Picture a phenylalanine on a helix near the end of a protein chain, with a stretch of beta strand close by. It lies at the heart of our site, on a bacterial protein of the isochorismatase family, of which this sequence may be just one domain. The binder is a nanobody of 126 residues.

Here is the target: MHEHWSASGFANTDLDFLLKQHHVSRVVLIGMRANTCIETTARFAQELGYHVTLIKDAIAAFRPEEMQATFELNAPTYAHAILTGEEFISGLPHAATSP

And here is the starting design: EVQLQASGGGLVQAGGSLRLSCAASGRTDSIFVTAWFRQAPGKEREFVTAILVAGGAKSYTDSVKGRFTISRDNAKNTVYLEMNSLKPEDTAVYYCATLLVYNGIYVTAGPYDFYWGQGTQVTVSS

This is the structural model for those sequences.
């Protein structure tokens, strides 16, 4: 992992290159902070051609206003799906593969 | 990276109970989802249950709802499958599998790519 100070998981890393080599087309994001690192990573992913899913109850911020700004205002402009953890987990049986 | 060790299988009579364990080691802080799958002889591997590490959301296939319970011990990085009221049709090799995040990102080519552990045999006799 390249060590650097960055708000995005993609900026100044070889992540996009590696993901495309493995034919990855979808990213699912969890963690914090909703309105900074998560949002920046998601917007990079969208611009780079990925389908972007946020798991809203596995994403956090420091203040309620930050969560509201993210999920009511910003995320609909870049996320293709905004799911709860339960919605995401319930979809796994359709996505399972053989070893 | 991550290693998964499934254990707790065995031979049990119908109506009995068994507890499976999936112990994770290595880069366990990257674990996003842990799931149990099973494969009976001559059949495709099928989903049984899963738990999302963040928040603990759970899902079960219909045939095990009410009989099986998935849980996680955060301190031990171990996921359990409590199996009750076992039936002969539950006979299978049970696999634990995990989805990993890298820098808060889970990625997939679709369908979702699980990292698989070794299986443990469960045999339910009448």
């Amino acid at each position: 992992m390249h060590e650097h100070w960055s708000a995005s998981g993609f900026a100044n890393t070889d992540l996009d290159f590696l993901l495309k080599q493995h034919h990855v087309s979808r990213v699912v994001l969890i963690g914090m902070r909703a309105n900074t690192c998560i949002e920046t990573t998601a917007r990079f992913a969208q611009e780079l051609g990925y389908h972007v899913t946020l798991i809203k109850d596995a994403i956090a911020a420091f203040r309620p206003e930050e969560m509201q700004a993210t999920f009511e205002l910003n995320a609909p402009t870049y996320a293709h799906a905004i799911l709860t953890g339960e919605e995401f987990i319930s979809g796994l049986p359709h996505a399972a593969t053989s070893p | 990276e991550v290693q998964l060790q499934a254990s707790g299988g065995g031979l049990v009579q119908a109506g009995g109970s068994l507890r499976l364990s999936c112990a994770a080691s290595g880069r366990t802080d990257s674990i996003f989802v842990t799931a149990w799958f099973r494969q009976a002889p001559g059949k495709e591997r099928e989903f049984v249950t899963a738990i999302l590490v963040a928040g603990g959301a759970k899902s079960y296939t219909d045939s095990v709802k009410g009989r099986f319970t998935i849980s996680r011990d955060n301190a031990k990085n171990t996921v359990y499958l409590e199996m009750n009221s076992l039936k002969p049709e539950d006979t299978a090799v049970y696999y634990c599998a995990t989805l990993l995040v890298y820098n808060g990102i889970y990625v997939t080519a679709g369908p979702y790519d699980f990292y698989w552990g070794q299986g443990t045999q469960v045999t339910v006799s009448s």

Every structure and every change in binding you will hear about is a computer's prediction, with no experiment behind it. Numbering runs straight along each chain, without any antibody scheme.

That phenylalanine is the target's Phe88, and the binder's Phe32, Leu99 and Tyr112 all rest against it. The binder's CDR2 lies on the same helix, around target Gly85 and Ile89, while CDR3 makes backbone hydrogen bonds to target Arg26, Val28 and Ile30. Each mutant is built on the running best and compared with it. Every swap is in the binder, and it stays only if the mutant ranks higher.

We begin in CDR3 with Tyr106Phe and Phe114Leu, which together rank lower. Tyr106 lies on target Val28 and bonds to its backbone, whereas phenylalanine hardly reaches it. At 114, leucine meets target Ala96 in place of Leu92. Either loss could be responsible.

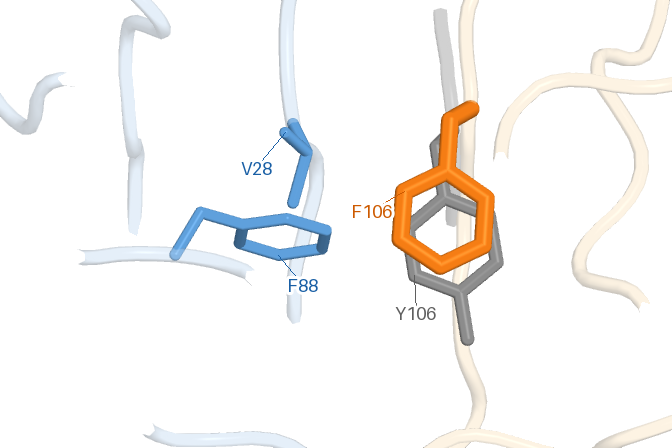
Tyr106Phe beside target Val28 and Phe88, with the old side chain gray, the new one orange and the target's residues blue. In every panel, a dashed line is a polar contact in that particular model; the description keeps to bonds found in a majority of the models.

With Tyr112Lys, also in CDR3, computed binding holds level. The tyrosine covers target Phe88, Leu92 and Ala95, and lysine finds no lasting partner. But the pose shifts, and binder residues 105 and 107 form backbone bonds to target Ile30 and Val28, which may compensate.

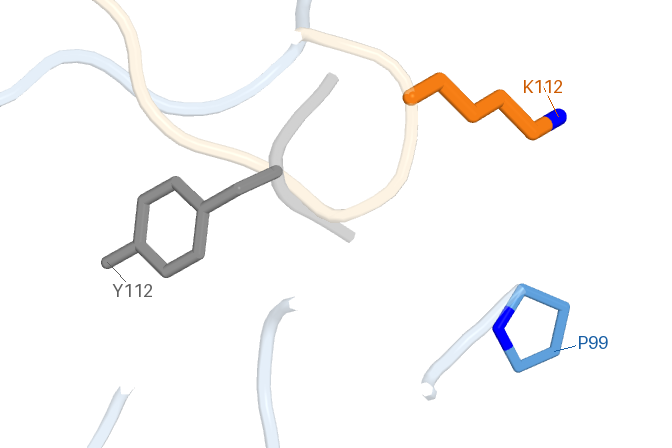
Tyr112Lys with target Pro99, the old binder laid onto the new pose.

Ala50Trp, in CDR2, is predicted to bind far more weakly. Tryptophan keeps alanine's contact with target Ile89 and adds Leu92, but binder Phe47 loses target Pro93, which Tyr112 picks up. I suspect the big ring crowds its neighbours.

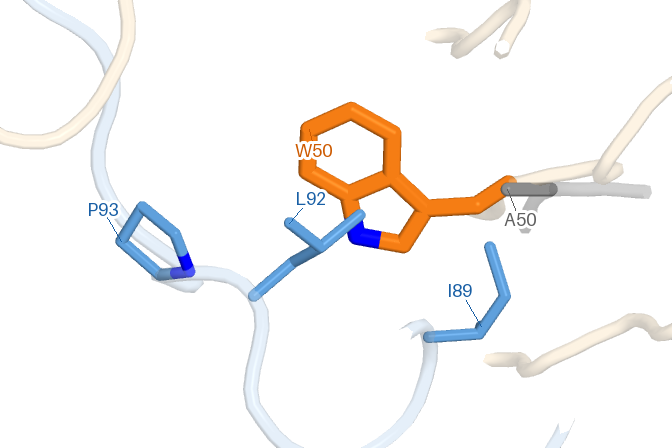
Ala50Trp with target Ile89, Leu92 and Pro93.

Over in CDR1, Val33Leu ranks about the same. Valine touches only target Ile89, and leucine reaches Phe88 and Leu92 too. Other contacts come and go, with binder Leu52 leaving target Gly85 and Val101 leaving Ile30, so the gains may simply cancel the losses.

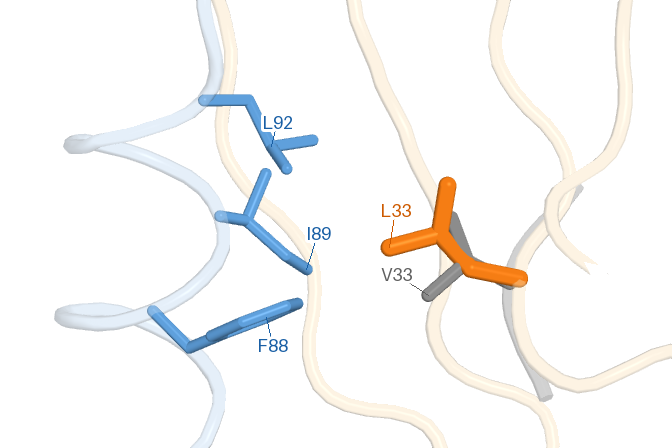
Val33Leu with target Phe88, Ile89 and Leu92.

Combine Val33Asp with Ile51Phe in CDR2, and computed binding goes down sharply. No reliable pose emerges, so we have no new contacts to read. Val33 sits on target Ile89, which Ile51 only grazes. A charge would be costly on that oily surface, though the added ring could also be to blame.

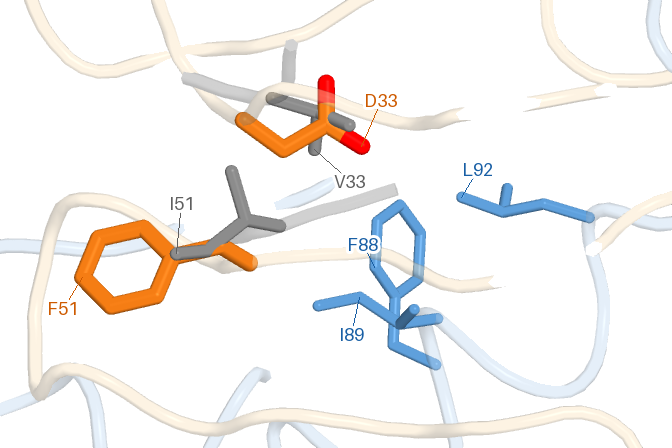
Val33Asp and Ile51Phe with target Phe88, Ile89 and Leu92.

Ala50Met with Tyr112Ile underperforms in silico. Methionine extends from target Ile89 to Leu92, while isoleucine keeps only Leu92 of the tyrosine's partners. The pose moves, and binder Val33 comes off Ile89. This would fit a shortage of room at 50, as with tryptophan, but we cannot separate the swaps.

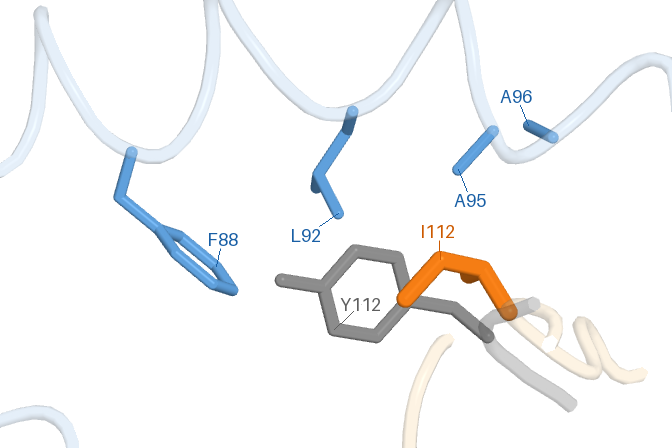
Tyr112Ile with target Phe88, Leu92, Ala95 and Ala96.

Now to CDR3, where Thr108Glu leaves computed binding essentially unchanged. Glutamate retains threonine's backbone bond and packing with target Arg26, and adds a salt bridge to it. Surface salt bridges often earn little, because both charges must give up some water to pair.

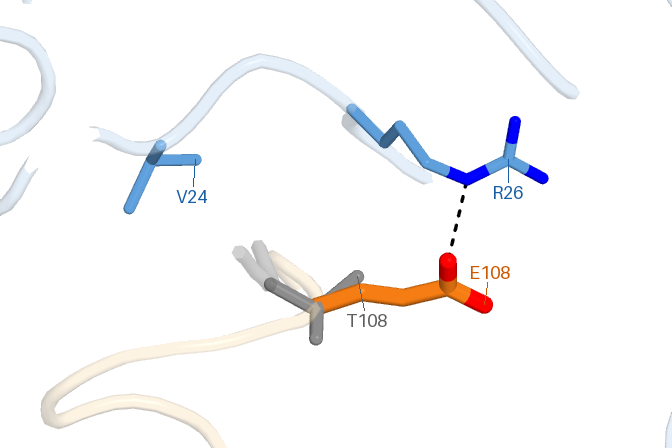
Thr108Glu with target Val24 and Arg26.

Thr108Asp also ranks level with the running best. The shorter acid keeps the backbone bond and forms the salt bridge, though it no longer packs against target Arg26. All three residues share that backbone bond, which suggests the side chain matters little.

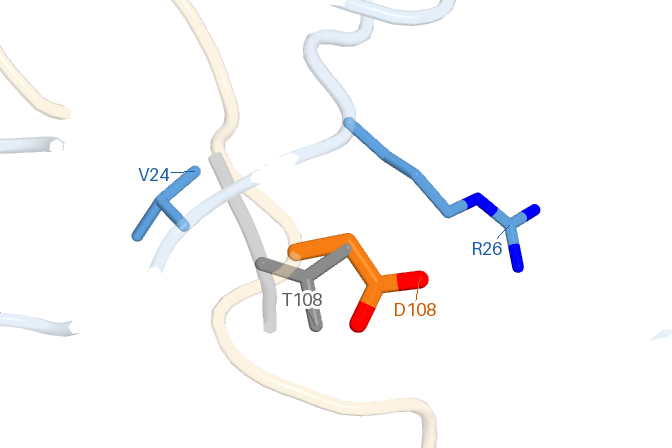
Thr108Asp with target Val24 and Arg26.

Pairing Leu99Ile with Asn103Asp in CDR3 makes no real difference in silico. Leucine rests on target Phe88, isoleucine merely brushes Leu92, and binder Val33 loses target Ile89. Position 103 has no stable partner either way. The contacts don't explain why these losses are tolerated.

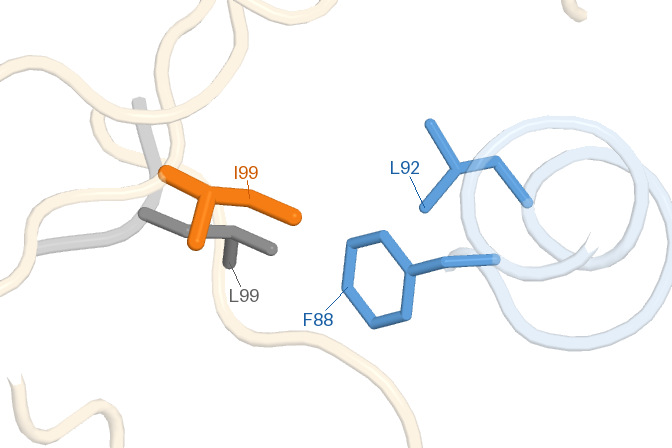
Leu99Ile with target Phe88 and Leu92.

Further along the loop, Ile105Phe is predicted to bind about as tightly as before. Isoleucine sits against target Val27 and Thr41, and phenylalanine keeps Thr41 while trading Val27 for Leu15. It looks like an even exchange of hydrophobic contacts.

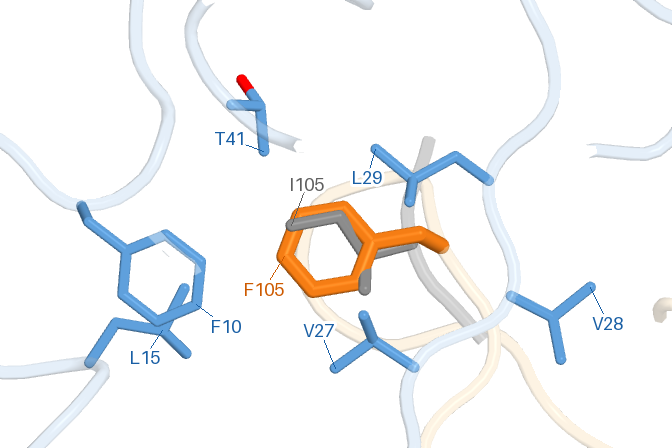
Ile105Phe among target Leu15, Val27, Leu29 and Thr41.

For Gly104Phe with Ile105Val, the ranking hardly moves. The new ring reaches target Ile38, and glycine's backbone bond to Ile30 survives. Valine holds target Val27 and meets Leu29 instead of Thr41. So position 104 can take some bulk, at least beside a smaller neighbour.

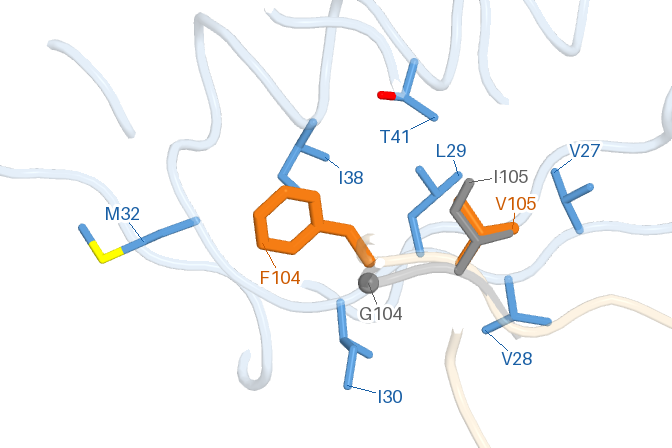
Gly104Phe and Ile105Val with target Val27, Leu29, Ile30, Ile38 and Thr41.

Back in CDR2, Leu52Val ranks higher and becomes the running best. Valine touches the same target residues as leucine, Gly85 and Ile89, and some way off, binder Tyr112 gains a hydrogen bond to the backbone of target Gly91. Perhaps the shorter side chain lets the binder settle more snugly on the helix.

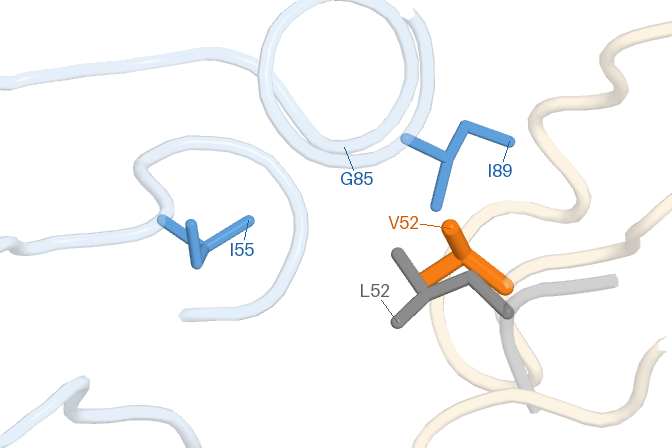
Leu52Val with target Ile55, Gly85 and Ile89.

On that background, Val52Asn with Ile105Thr is predicted to bind much more weakly. Asparagine only skims target Gly85 and Ile89. Ile105, now nestled among target Val27, Leu29 and Thr41, gives way to a threonine that scarcely reaches Leu29. The pose shifts, and binder Phe32 loses target Val28 and Ile55. Both swaps put polar groups into hydrophobic spots, and either might do the damage.

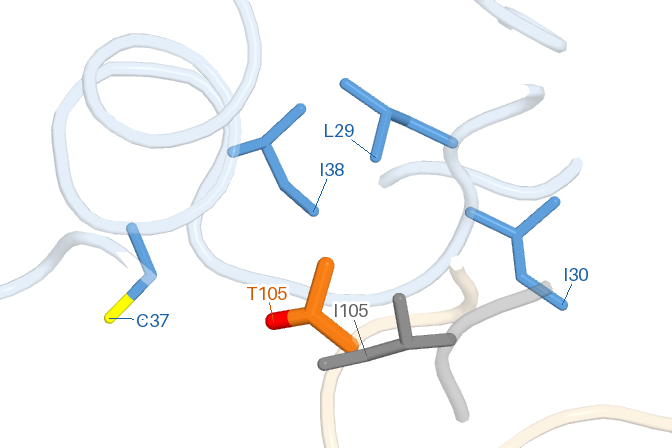
Ile105Thr with target Leu29, Ile30, Cys37 and Ile38, the old binder laid onto the new pose.

Phe114Trp, in CDR3, performs on a par with the running best in silico. Both rings lie on target Leu92. Binder Val33 and Val107 pick up target Phe88 and Val27 respectively, but Tyr112 loses its bond to Gly91. The larger ring seems to fit without paying off.

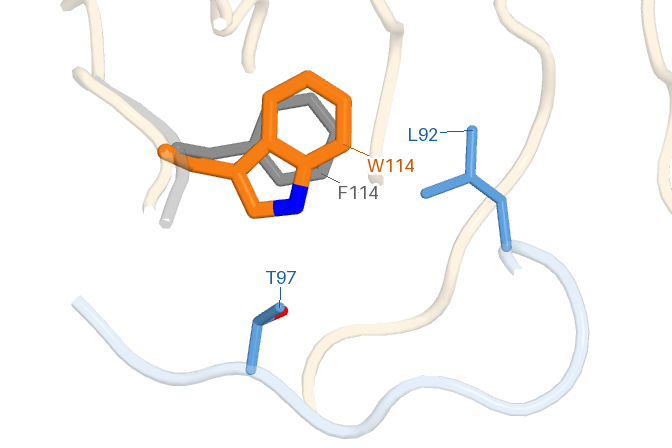
Phe114Trp with target Leu92 and Thr97.

When Gly104Asp joins Tyr106Phe, computed binding goes down steeply. The backbone bonds from these positions to target Ile30 and Val28 both vanish. Aspartate has no firm partner, and the ring at 106 leaves target Val28 and Phe88 for Leu15, Leu29 and Thr41. With binder Val107 now bonding to Val28, the loop appears to have slipped along the strand. Neither mutant containing Tyr106Phe tests it alone.

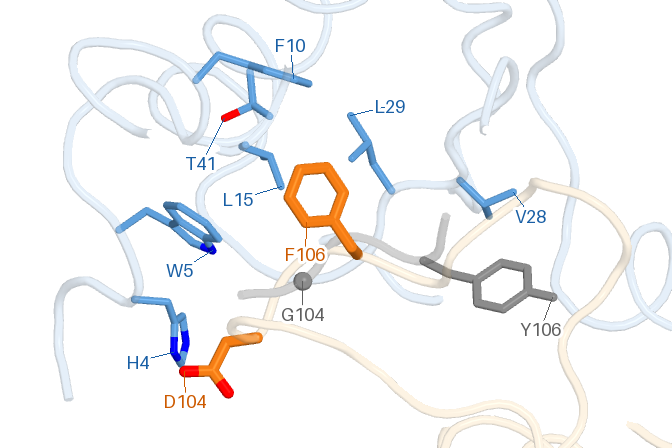
Gly104Asp and Tyr106Phe with target Leu15, Val28, Leu29 and Thr41.

Phe32Val, in CDR1, ranks far lower. The phenylalanine spans target Val28, Ile30, Ile55 and Phe88, and valine holds none of them consistently. The pose changes, and binder Gly104 loses its backbone bond to Ile30. I read that ring as a plug between strand and helix that also steadies CDR3.

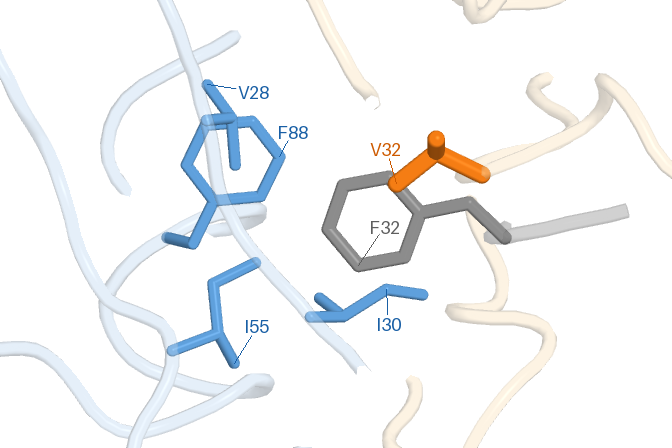
Phe32Val with target Val28, Ile30, Ile55 and Phe88.

Val107Ala with Ala109Asn, both in CDR3, is predicted to bind far more tightly, and this pair joins Val52 in the running best. At 107, alanine keeps target Leu19 and gives up Val24. At 109, alanine hardly reaches target His23, whereas asparagine hydrogen-bonds to the backbones of His23 and Ser25 and makes a further bond to Ser25. An amide both donates and accepts hydrogen bonds, which suits exposed backbone. That is a tempting explanation, but the smaller residue at 107 may help too.

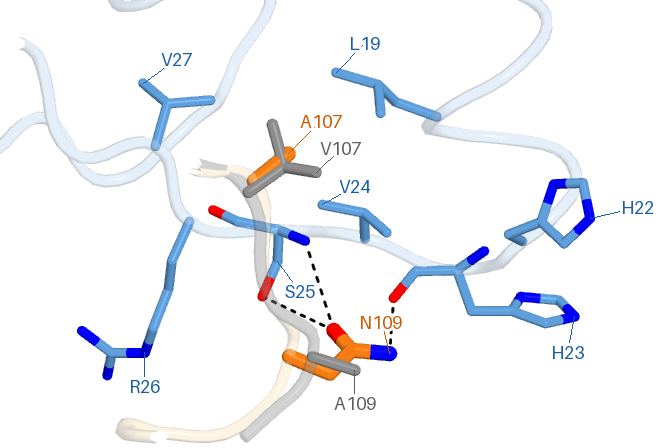
Val107Ala and Ala109Asn with target Leu19, His23, Val24 and Ser25.

Phe32Val, repeated on this new background, underperforms by a wide margin in silico. Valine does touch target Ile30 this time, but the ring's contacts with Val28, Ile55 and Phe88 are gone. Once more, it seems too small to fill the space.

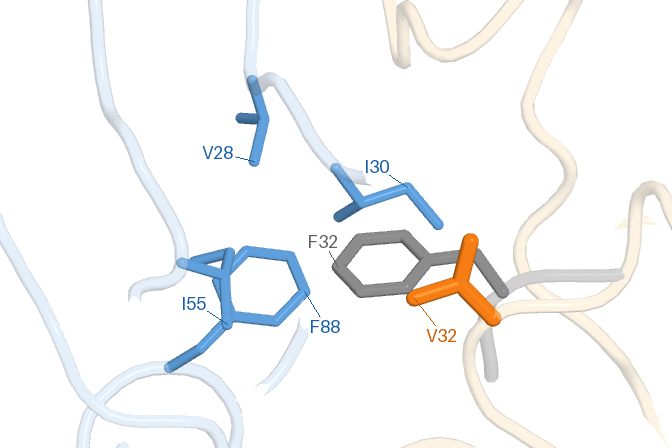
Phe32Val with target Val28, Ile30, Ile55 and Phe88.

So the best design overall carries Leu52Val, Val107Ala and Ala109Asn. It ranks far higher than the start, and its interface is predicted with confidence.

Here is its sequence: EVQLQASGGGLVQAGGSLRLSCAASGRTDSIFVTAWFRQAPGKEREFVTAIVVAGGAKSYTDSVKGRFTISRDNAKNTVYLEMNSLKPEDTAVYYCATLLVYNGIYATNGPYDFYWGQGTQVTVSS

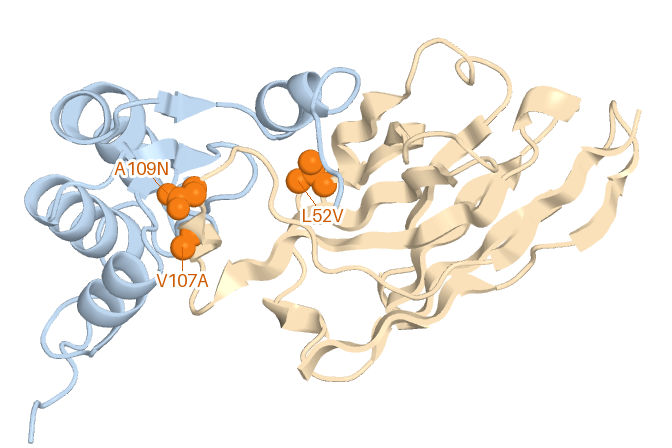
The whole final complex, with the target pale blue, the binder pale orange and the side chains that differ from the start as orange spheres.

What, then, does this target want from a binder? The predictions favor a large aromatic at binder position 32, bridging target Val28, Ile30, Ile55 and Phe88. Against the helix at target Gly85 and Ile89, they favor compact nonpolar residues: alanine at binder 50, valine at 52, and valine or leucine at 33. Phenylalanine or tryptophan at binder 114 covers target Leu92.

They also favor a CDR3 that keeps its backbone bonds from positions 104, 106 and 108 to target Ile30, Val28 and Arg26, with a hydrophobic residue at 105 and tyrosine as the safer choice at 106. Alanine at 107 together with asparagine at 109, bonding to target His23 and Ser25, brings the largest predicted gain. A salt bridge to target Arg26 adds nothing evident.

The things to avoid are shrinking the binder's Phe32 and putting bulk at 50. On the less certain evidence of paired swaps, I would also keep charged or polar side chains away from binder positions 33, 52, 104 and 105, where the target offers mostly hydrophobic partners.